Design review of a minibinder against V-type ATP synthase subunit E

The target is subunit E from unclassified Methanoregulaceae: MPESFHRDAITRLLTEAKQQIPGGIVRVNQRDKALLERILAEKPEFKAFSTGKDAEIDGGVIVESMDGTLQLDYSYRTFLDMIWESGLKDASDLLFG

The starting binder has 63 residues: QLTEEEKAEIYLEAIFAWFEIEEEMEKLKHIDKSDDEERREIKKELAEALEEFLRLFEYLKKN

In silico complex, binder last:
């Protein structure tokens, strides 16, 4: 899978996470560390975020609030499991409603 | 059977299918209700993206 796909996914997942945790620490796996650093440097909407230690995830992001009291797991597998459990209803409603 | 890298790639493909689903849903929320042809086209794209997401997710569940 090309690096650009991981970059796009991380950018989108961090955008979603920002709605709940507007700033703090973003952690990715070792593969994506340089990508995250570029994303944070290039996009001013993420200026309240900084990188943290590597996370043992398949991809995506772990976002932690600055004081460490909130954590959002938007790793690939976890994010998909959330969609499966709760996210498809809206799509179904729009298709058949 | 599937390596961790192979699983991550399939997870990523499913996530992009989900992003397409979100984009089509957003279009439906903002489209003029009188534009039946555009609405039908968006619903077609939404159904195709949903089918792709379900195919990928079922494959992951079996592996």
């Amino acid at each position: 899978m090309p690096e650009s796909f991981h970059r796009d996914a991380i950018t989108r997942l961090l955008t979603e996470a920002k709605q709940q945790i507007p700033g703090g620490i973003v952690r990715v796996n070792q593969r994506d560390k340089a990508l995250l650093e570029r994303i944070l440097a290039e996009k001013p909407e993420f200026k309240a975020f900084s990188t943290g230690k590597d996370a043992e995830i398949d991809g995506g992001v772990i976002v932690e609030s600055m004081d460490g009291t909130l954590q959002l797991d938007y790793s690939y597998r976890t994010f998909l499991d959330m969609i499966w459990e709760s996210g498809l209803k809206d799509a179904s409603d729009l298709l058949f409603g | 059977q599937l390596t961790e890298e192979e699983k991550a790639e399939i997870y990523l493909e499913a996530i992009f299918a989900w992003f397409e689903i979100e984009e089509e849903m957003e279009k439906l929320k903002h489209i003029d209700k009188s534009d039946d042809e555009e609405r039908r086209e968006i619903k077609k794209e939404l159904a195709e993206a949903l089918e792709e997401f379900l195919r990928l997710f079922e494959y992951l569940k079996k592996n």

The site is largely helical and hydrophobic. The binder's first helix meets the target's N-terminal region, from M1 to R12, and its loop residue D58, while both binder helices lie along the target stretch from Y76 to L95. All structures and binding outcomes here are computed, and none has been measured. Each candidate mutates the running best, which is initially the starting binder.

The first candidate combines A47L and L50Y in the second helix, where A47 touches target L95 and L50 only grazes target L88 and L95. Given both mutations, the variant is expected to surpass the starting binder, and it becomes the running best. L47 reaches target L95 and F96, and Y50 spreads over target L88, A91, S92, L95 and F96. The larger side chains probably cover this hydrophobic patch more fully, though neither can be credited alone.

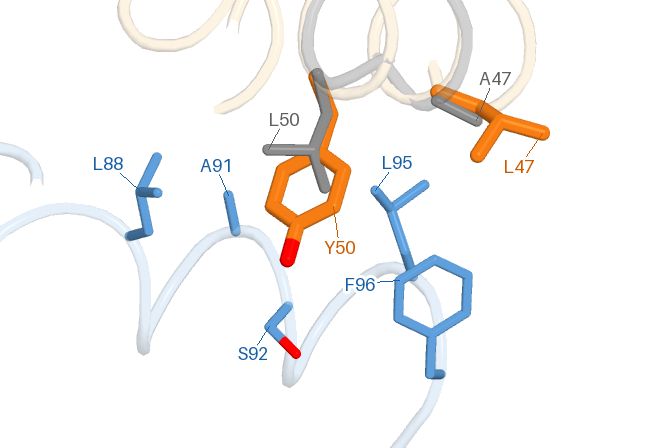
A47L and L50Y beside target L88, A91, S92, L95 and F96, with old side chains gray, new ones orange and target residues blue. The close-ups each come from a single predicted structure, whose polar contacts are dashed; only those that persist from model to model count as bonds in the text.

L46Y changes a neighboring leucine that rests against target L95. The variant is dropped, with far worse predicted binding. Y46 merely brushes target A91, and binder Y50 loses target A91 and S92, suggesting that another ring crowds this patch.

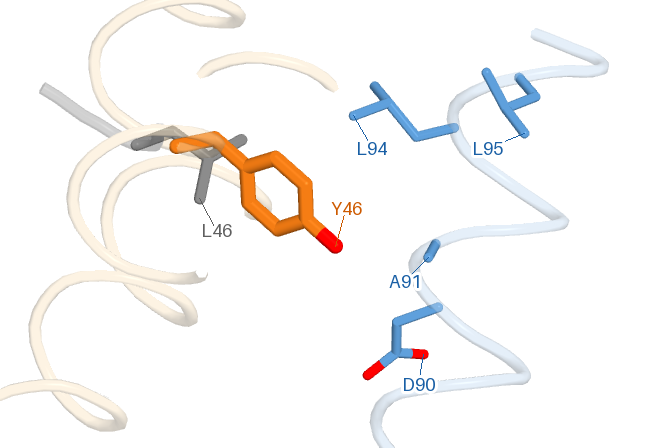
L46Y beside target D90, A91, L94 and L95.

Y11L and K61F alter a first-helix tyrosine lying against target D58, Y76, R77 and L80, and a second-helix lysine that skims target W84. Predicted recognition of the target is intact but no better, so neither is kept. L11 retains the same partners and F61 finds no steady one, so position 11 seems not to need a ring.

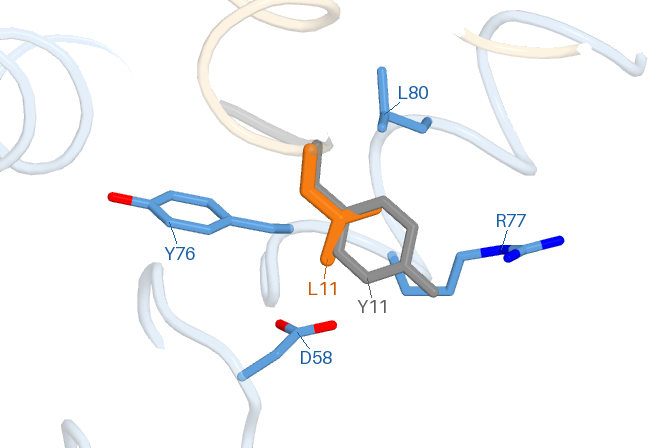
Y11L beside target D58, Y76, R77 and L80.

F16L replaces a first-helix ring that covers target F5, D8 and A9. Introduced into the running best, it produces no net change in modelled binding and is set aside. L16 touches only target F5, which may be the contact that matters most here.

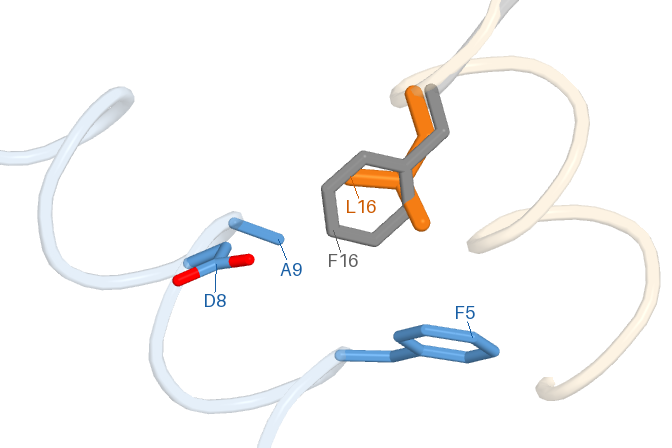
F16L beside target F5, D8 and A9.

F53Y adds a hydroxyl to a second-helix ring seated among target L80, I83 and L88. The variant is expected to fall short of the running best. Y53 keeps those neighbors and hydrogen bonds to the backbone of target L80, but the bond probably does not repay the cost of burying a polar group.

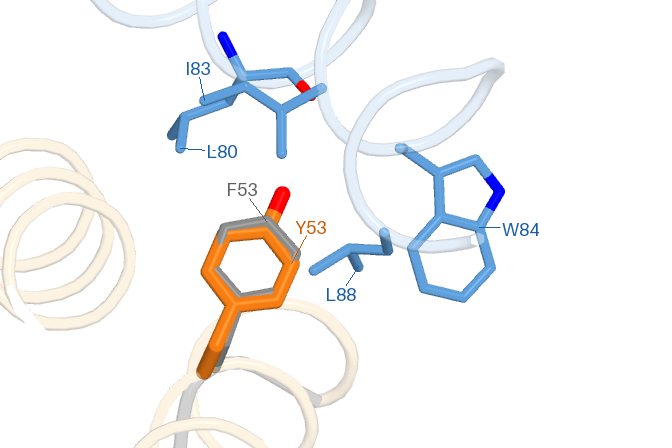
F53Y beside target L80, I83, W84 and L88.

A8V enlarges a first-helix alanine that, in the running best, only just reaches target D58 and Y76. This variant is a keeper, predicted to bind better, and becomes the running best. V8 settles against target Y76, plausibly filling a small gap, although binder L12 loses target F5 and binder E13 loses target M1.

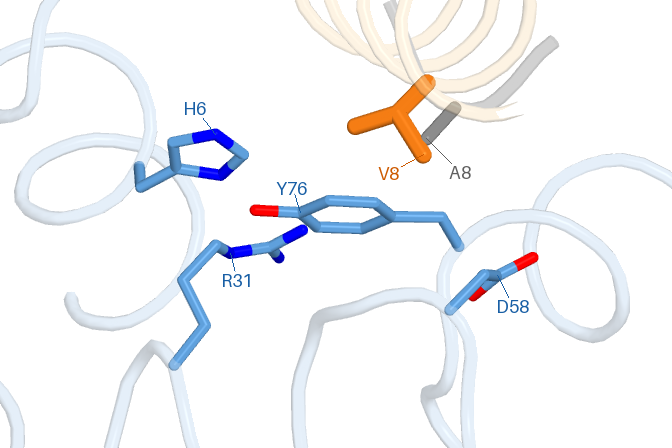
A8V beside target H6, R31, D58 and Y76.

E5D and E9D shorten two first-helix glutamates. E5 has no steady partner, while E9 touches target M1 and hydrogen bonds to its backbone. Computed recognition is about the same, and the pair is not adopted. D5 stays free and D9 preserves both interactions, so the shorter acid apparently reaches far enough.

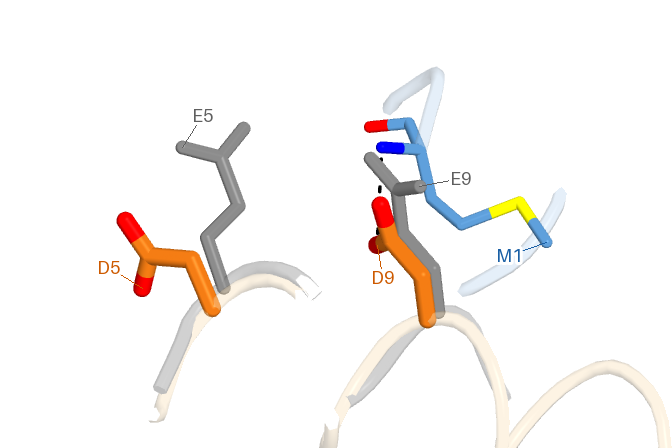
E5D and E9D shown with target M1.

E22R reverses the charge of a first-helix residue that forms a salt bridge with target R12 but sits near the like-charged target E16. It produces no net change in predicted binding and is left out. R22 pairs with target E16 instead, seemingly trading one salt bridge for another.

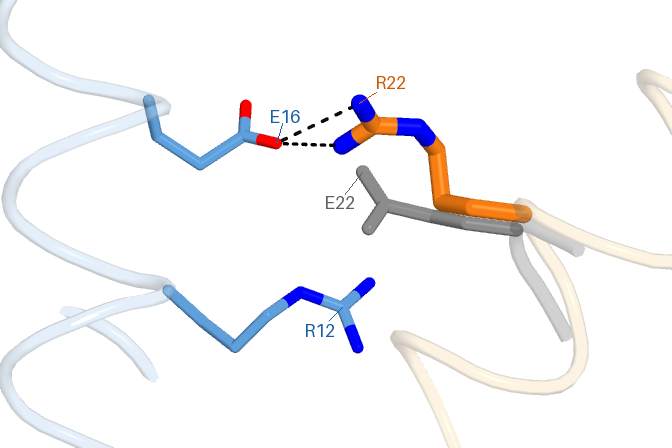
E22R beside target R12 and E16.

W18F shrinks the first-helix aromatic that lies across target F79, I83, G87 and L88. The variant is expected to equal the running best, which stays in place. F18 meets the same residues, and binder I15 and F19 pick up target F79, perhaps offsetting contacts lost elsewhere.

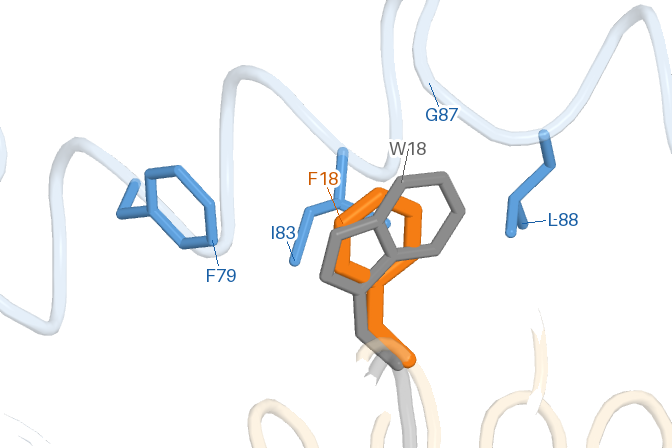
W18F beside target F79, I83, G87 and L88.

F57H changes a second-helix ring that contacts target L80 and W84. The prediction is no gain and no loss, so F57 stays. H57 holds target W84 but gives up L80, which other binder residues still cover, possibly explaining the tolerance.

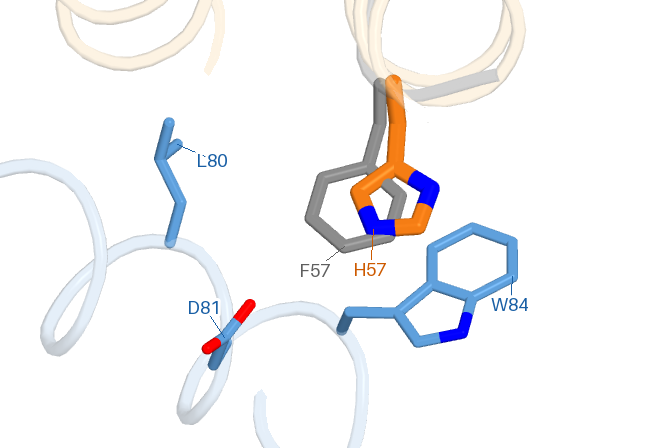
F57H beside target L80, D81 and W84.

F16N and F53Y together alter the ring over target F5, D8 and A9 and the ring among target L80, I83 and L88. Predicted recognition is far poorer. N16 scarcely reaches target F5 and A9, Y53 hydrogen bonds to the backbone of target W84, and the binder's hydrogen bonds to target M1 and L94 disappear. Adding polarity at two separate packing sites may loosen the whole interface.

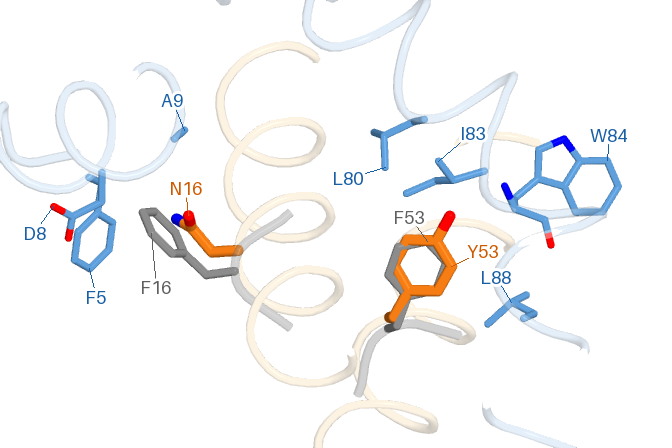
F16N and F53Y beside target F5, D8, A9, L80, I83, W84 and L88.

F16N alone replaces that same ring over target F5, D8 and A9. It produces a loss in modelled binding, though a smaller one than the pair did. N16 has no lasting target contact. Since leucine is tolerated, the position appears to need hydrophobic bulk more than aromaticity.

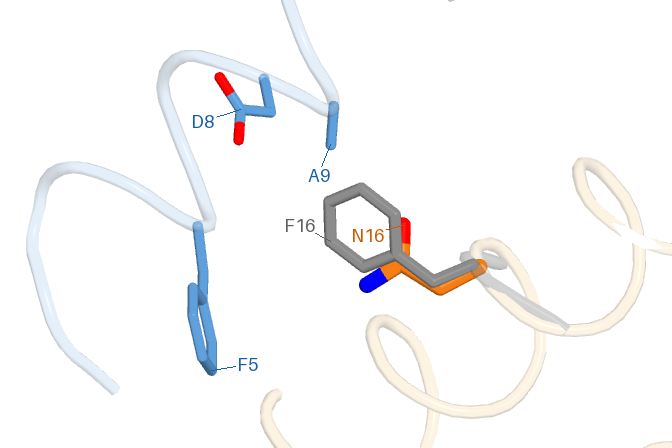
F16N beside target F5, D8 and A9.

L54M swaps a second-helix leucine that leans on target W84. The variant is expected to match the running best and is not carried forward. M54 meets the same tryptophan, as seems reasonable for a similarly sized hydrophobic side chain.

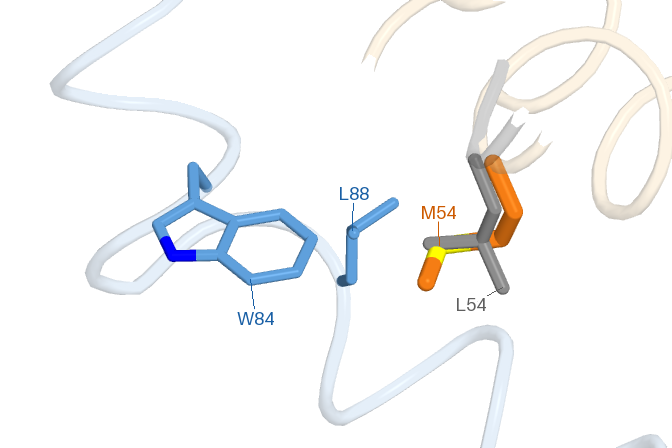
L54M beside target W84 and L88.

E9D and W18F revisit the acid bonded to target M1 and the aromatic over target F79, I83, G87 and L88. Together they bring neither gain nor loss in predicted binding, and are not retained. Both new residues keep the old partners, consistent with conservative changes that act independently.

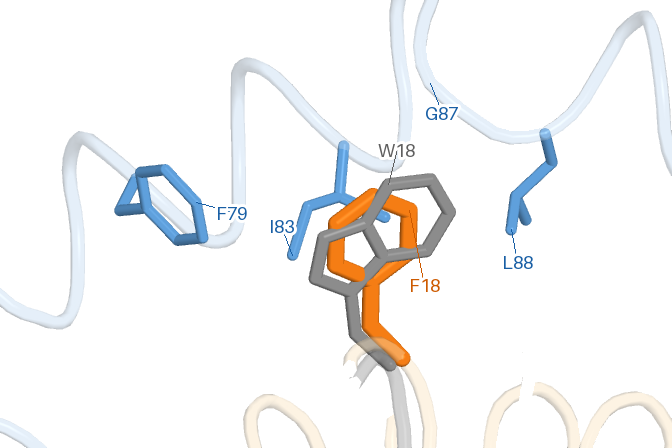
W18F beside target F79, I83, G87 and L88.

F16Y and F19Y add hydroxyls to first-helix rings, the former facing target F5, D8 and A9 and the latter target R12 and L13. Modelled recognition is poorer. Y16 touches target F5 and hydrogen bonds to its backbone but leaves D8 and A9, while Y19 loses target L13. Lost packing may outweigh the new bond, though the blame cannot be divided between the mutations.

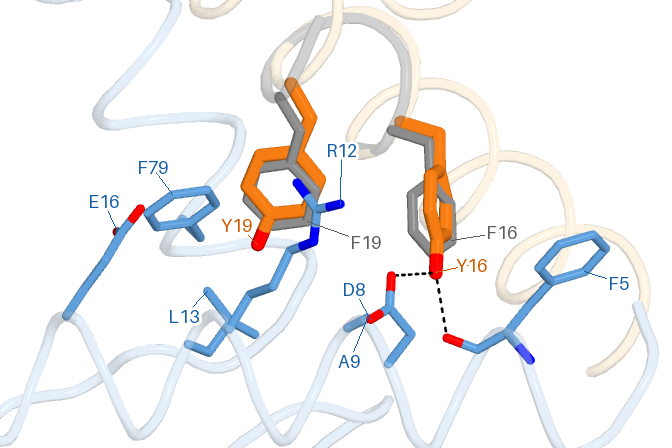
F16Y and F19Y beside target F5, D8, A9, R12 and L13.

F53Y returns by itself, now in the binder carrying V8, at the ring among target L80, I83 and L88. It again produces a loss in predicted binding. Y53 bonds to the backbone of target L80 and exchanges target I83 for W84, while binder F57 loses target L80. This strengthens the inference that the pocket disfavors a hydroxyl.

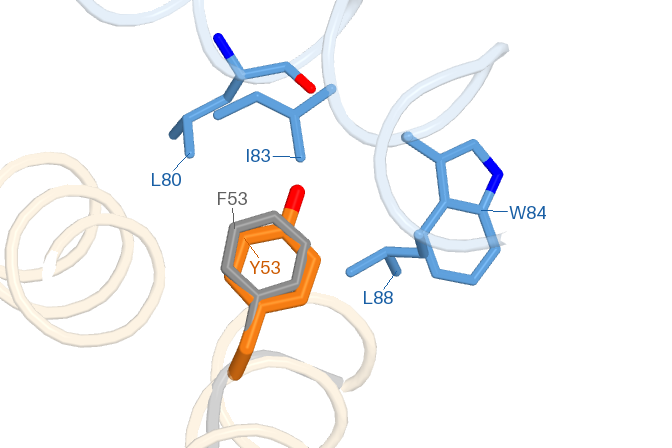
F53Y beside target L80, I83, W84 and L88.

I15P replaces an isoleucine in the middle of the first helix that contacts target Y76 and L80. The variant is expected to fall far short of the running best. P15 still touches both, so its own contacts do not explain the result. Proline lacks the backbone NH needed for helical hydrogen bonding and probably distorts the helix, which would fit binder V8 losing target Y76 and binder F19 losing target L13.

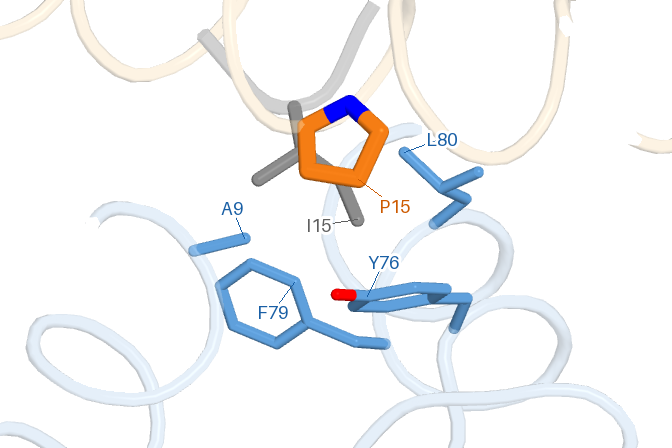
I15P beside target A9, Y76, F79 and L80.

Y11H and E23Q change the tyrosine against target D58, Y76, R77 and L80, and a first-helix glutamate paired with target R12. Predicted binding holds level, and neither is taken up. H11 keeps all but target D58, and Q23 has no steady partner. The salt bridge looks dispensable, perhaps because binder E22 also engages target R12.

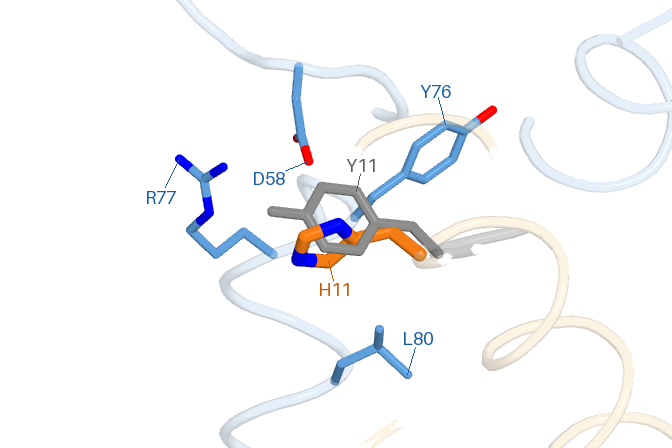
Y11H beside target D58, Y76, R77 and L80.

L12F and E58I alter a first-helix leucine nestled among target M1, H6 and Y76, and a second-helix glutamate at the fringe of target W84. Computed recognition is far poorer. F12 shifts to target F5 and A9, binder E9 loses its hydrogen bond to target M1, and I58 makes no stable contact. A poor fit of the larger ring is the likelier cause, but neither mutation is tested alone.

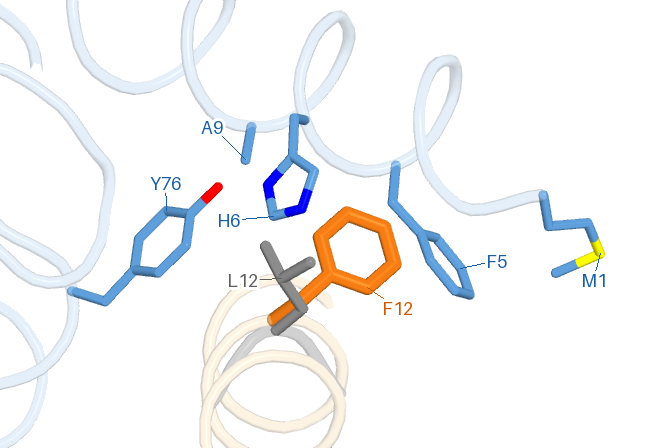
L12F beside target M1, F5, H6, A9 and Y76.

The best design overall carries A8V, A47L and L50Y. It has a confidently modelled interface and is predicted to bind far better than the starting binder.

Its sequence is: QLTEEEKVEIYLEAIFAWFEIEEEMEKLKHIDKSDDEERREIKKELLEAYEEFLRLFEYLKKN

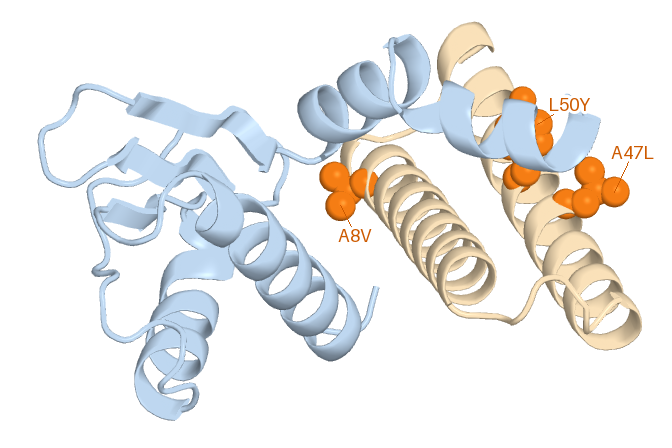
The final complex, with the target pale blue, the binder pale orange and the side chains from A8V, A47L and L50Y as orange spheres.

For this target, the predictions favor broad, closely fitted hydrophobic coverage. Binder L47 and Y50 together cover the target patch from L88 to F96, and binder V8 supplies a small branched side chain against target Y76. The models also favor keeping binder L12, I15 and L46 as they are, with phenylalanine at 53 and a hydrophobic residue such as phenylalanine or leucine at 16. Other binder contacts appear more flexible: 11 accepts leucine or histidine, 18 phenylalanine, 54 methionine and 57 histidine. Either acid serves at binder position 9 and either charge at 22, with no predicted gain.

On the binder, the predictions argue against proline within the first helix, tyrosine at 46 or 53 and asparagine at 16. Less certainly, because they come only from paired mutations, they discourage phenylalanine at 12 and tyrosines at 16 and 19 together. A new hydrogen bond to the target backbone is not enough, in these models, to justify a hydroxyl where a nonpolar ring already fits.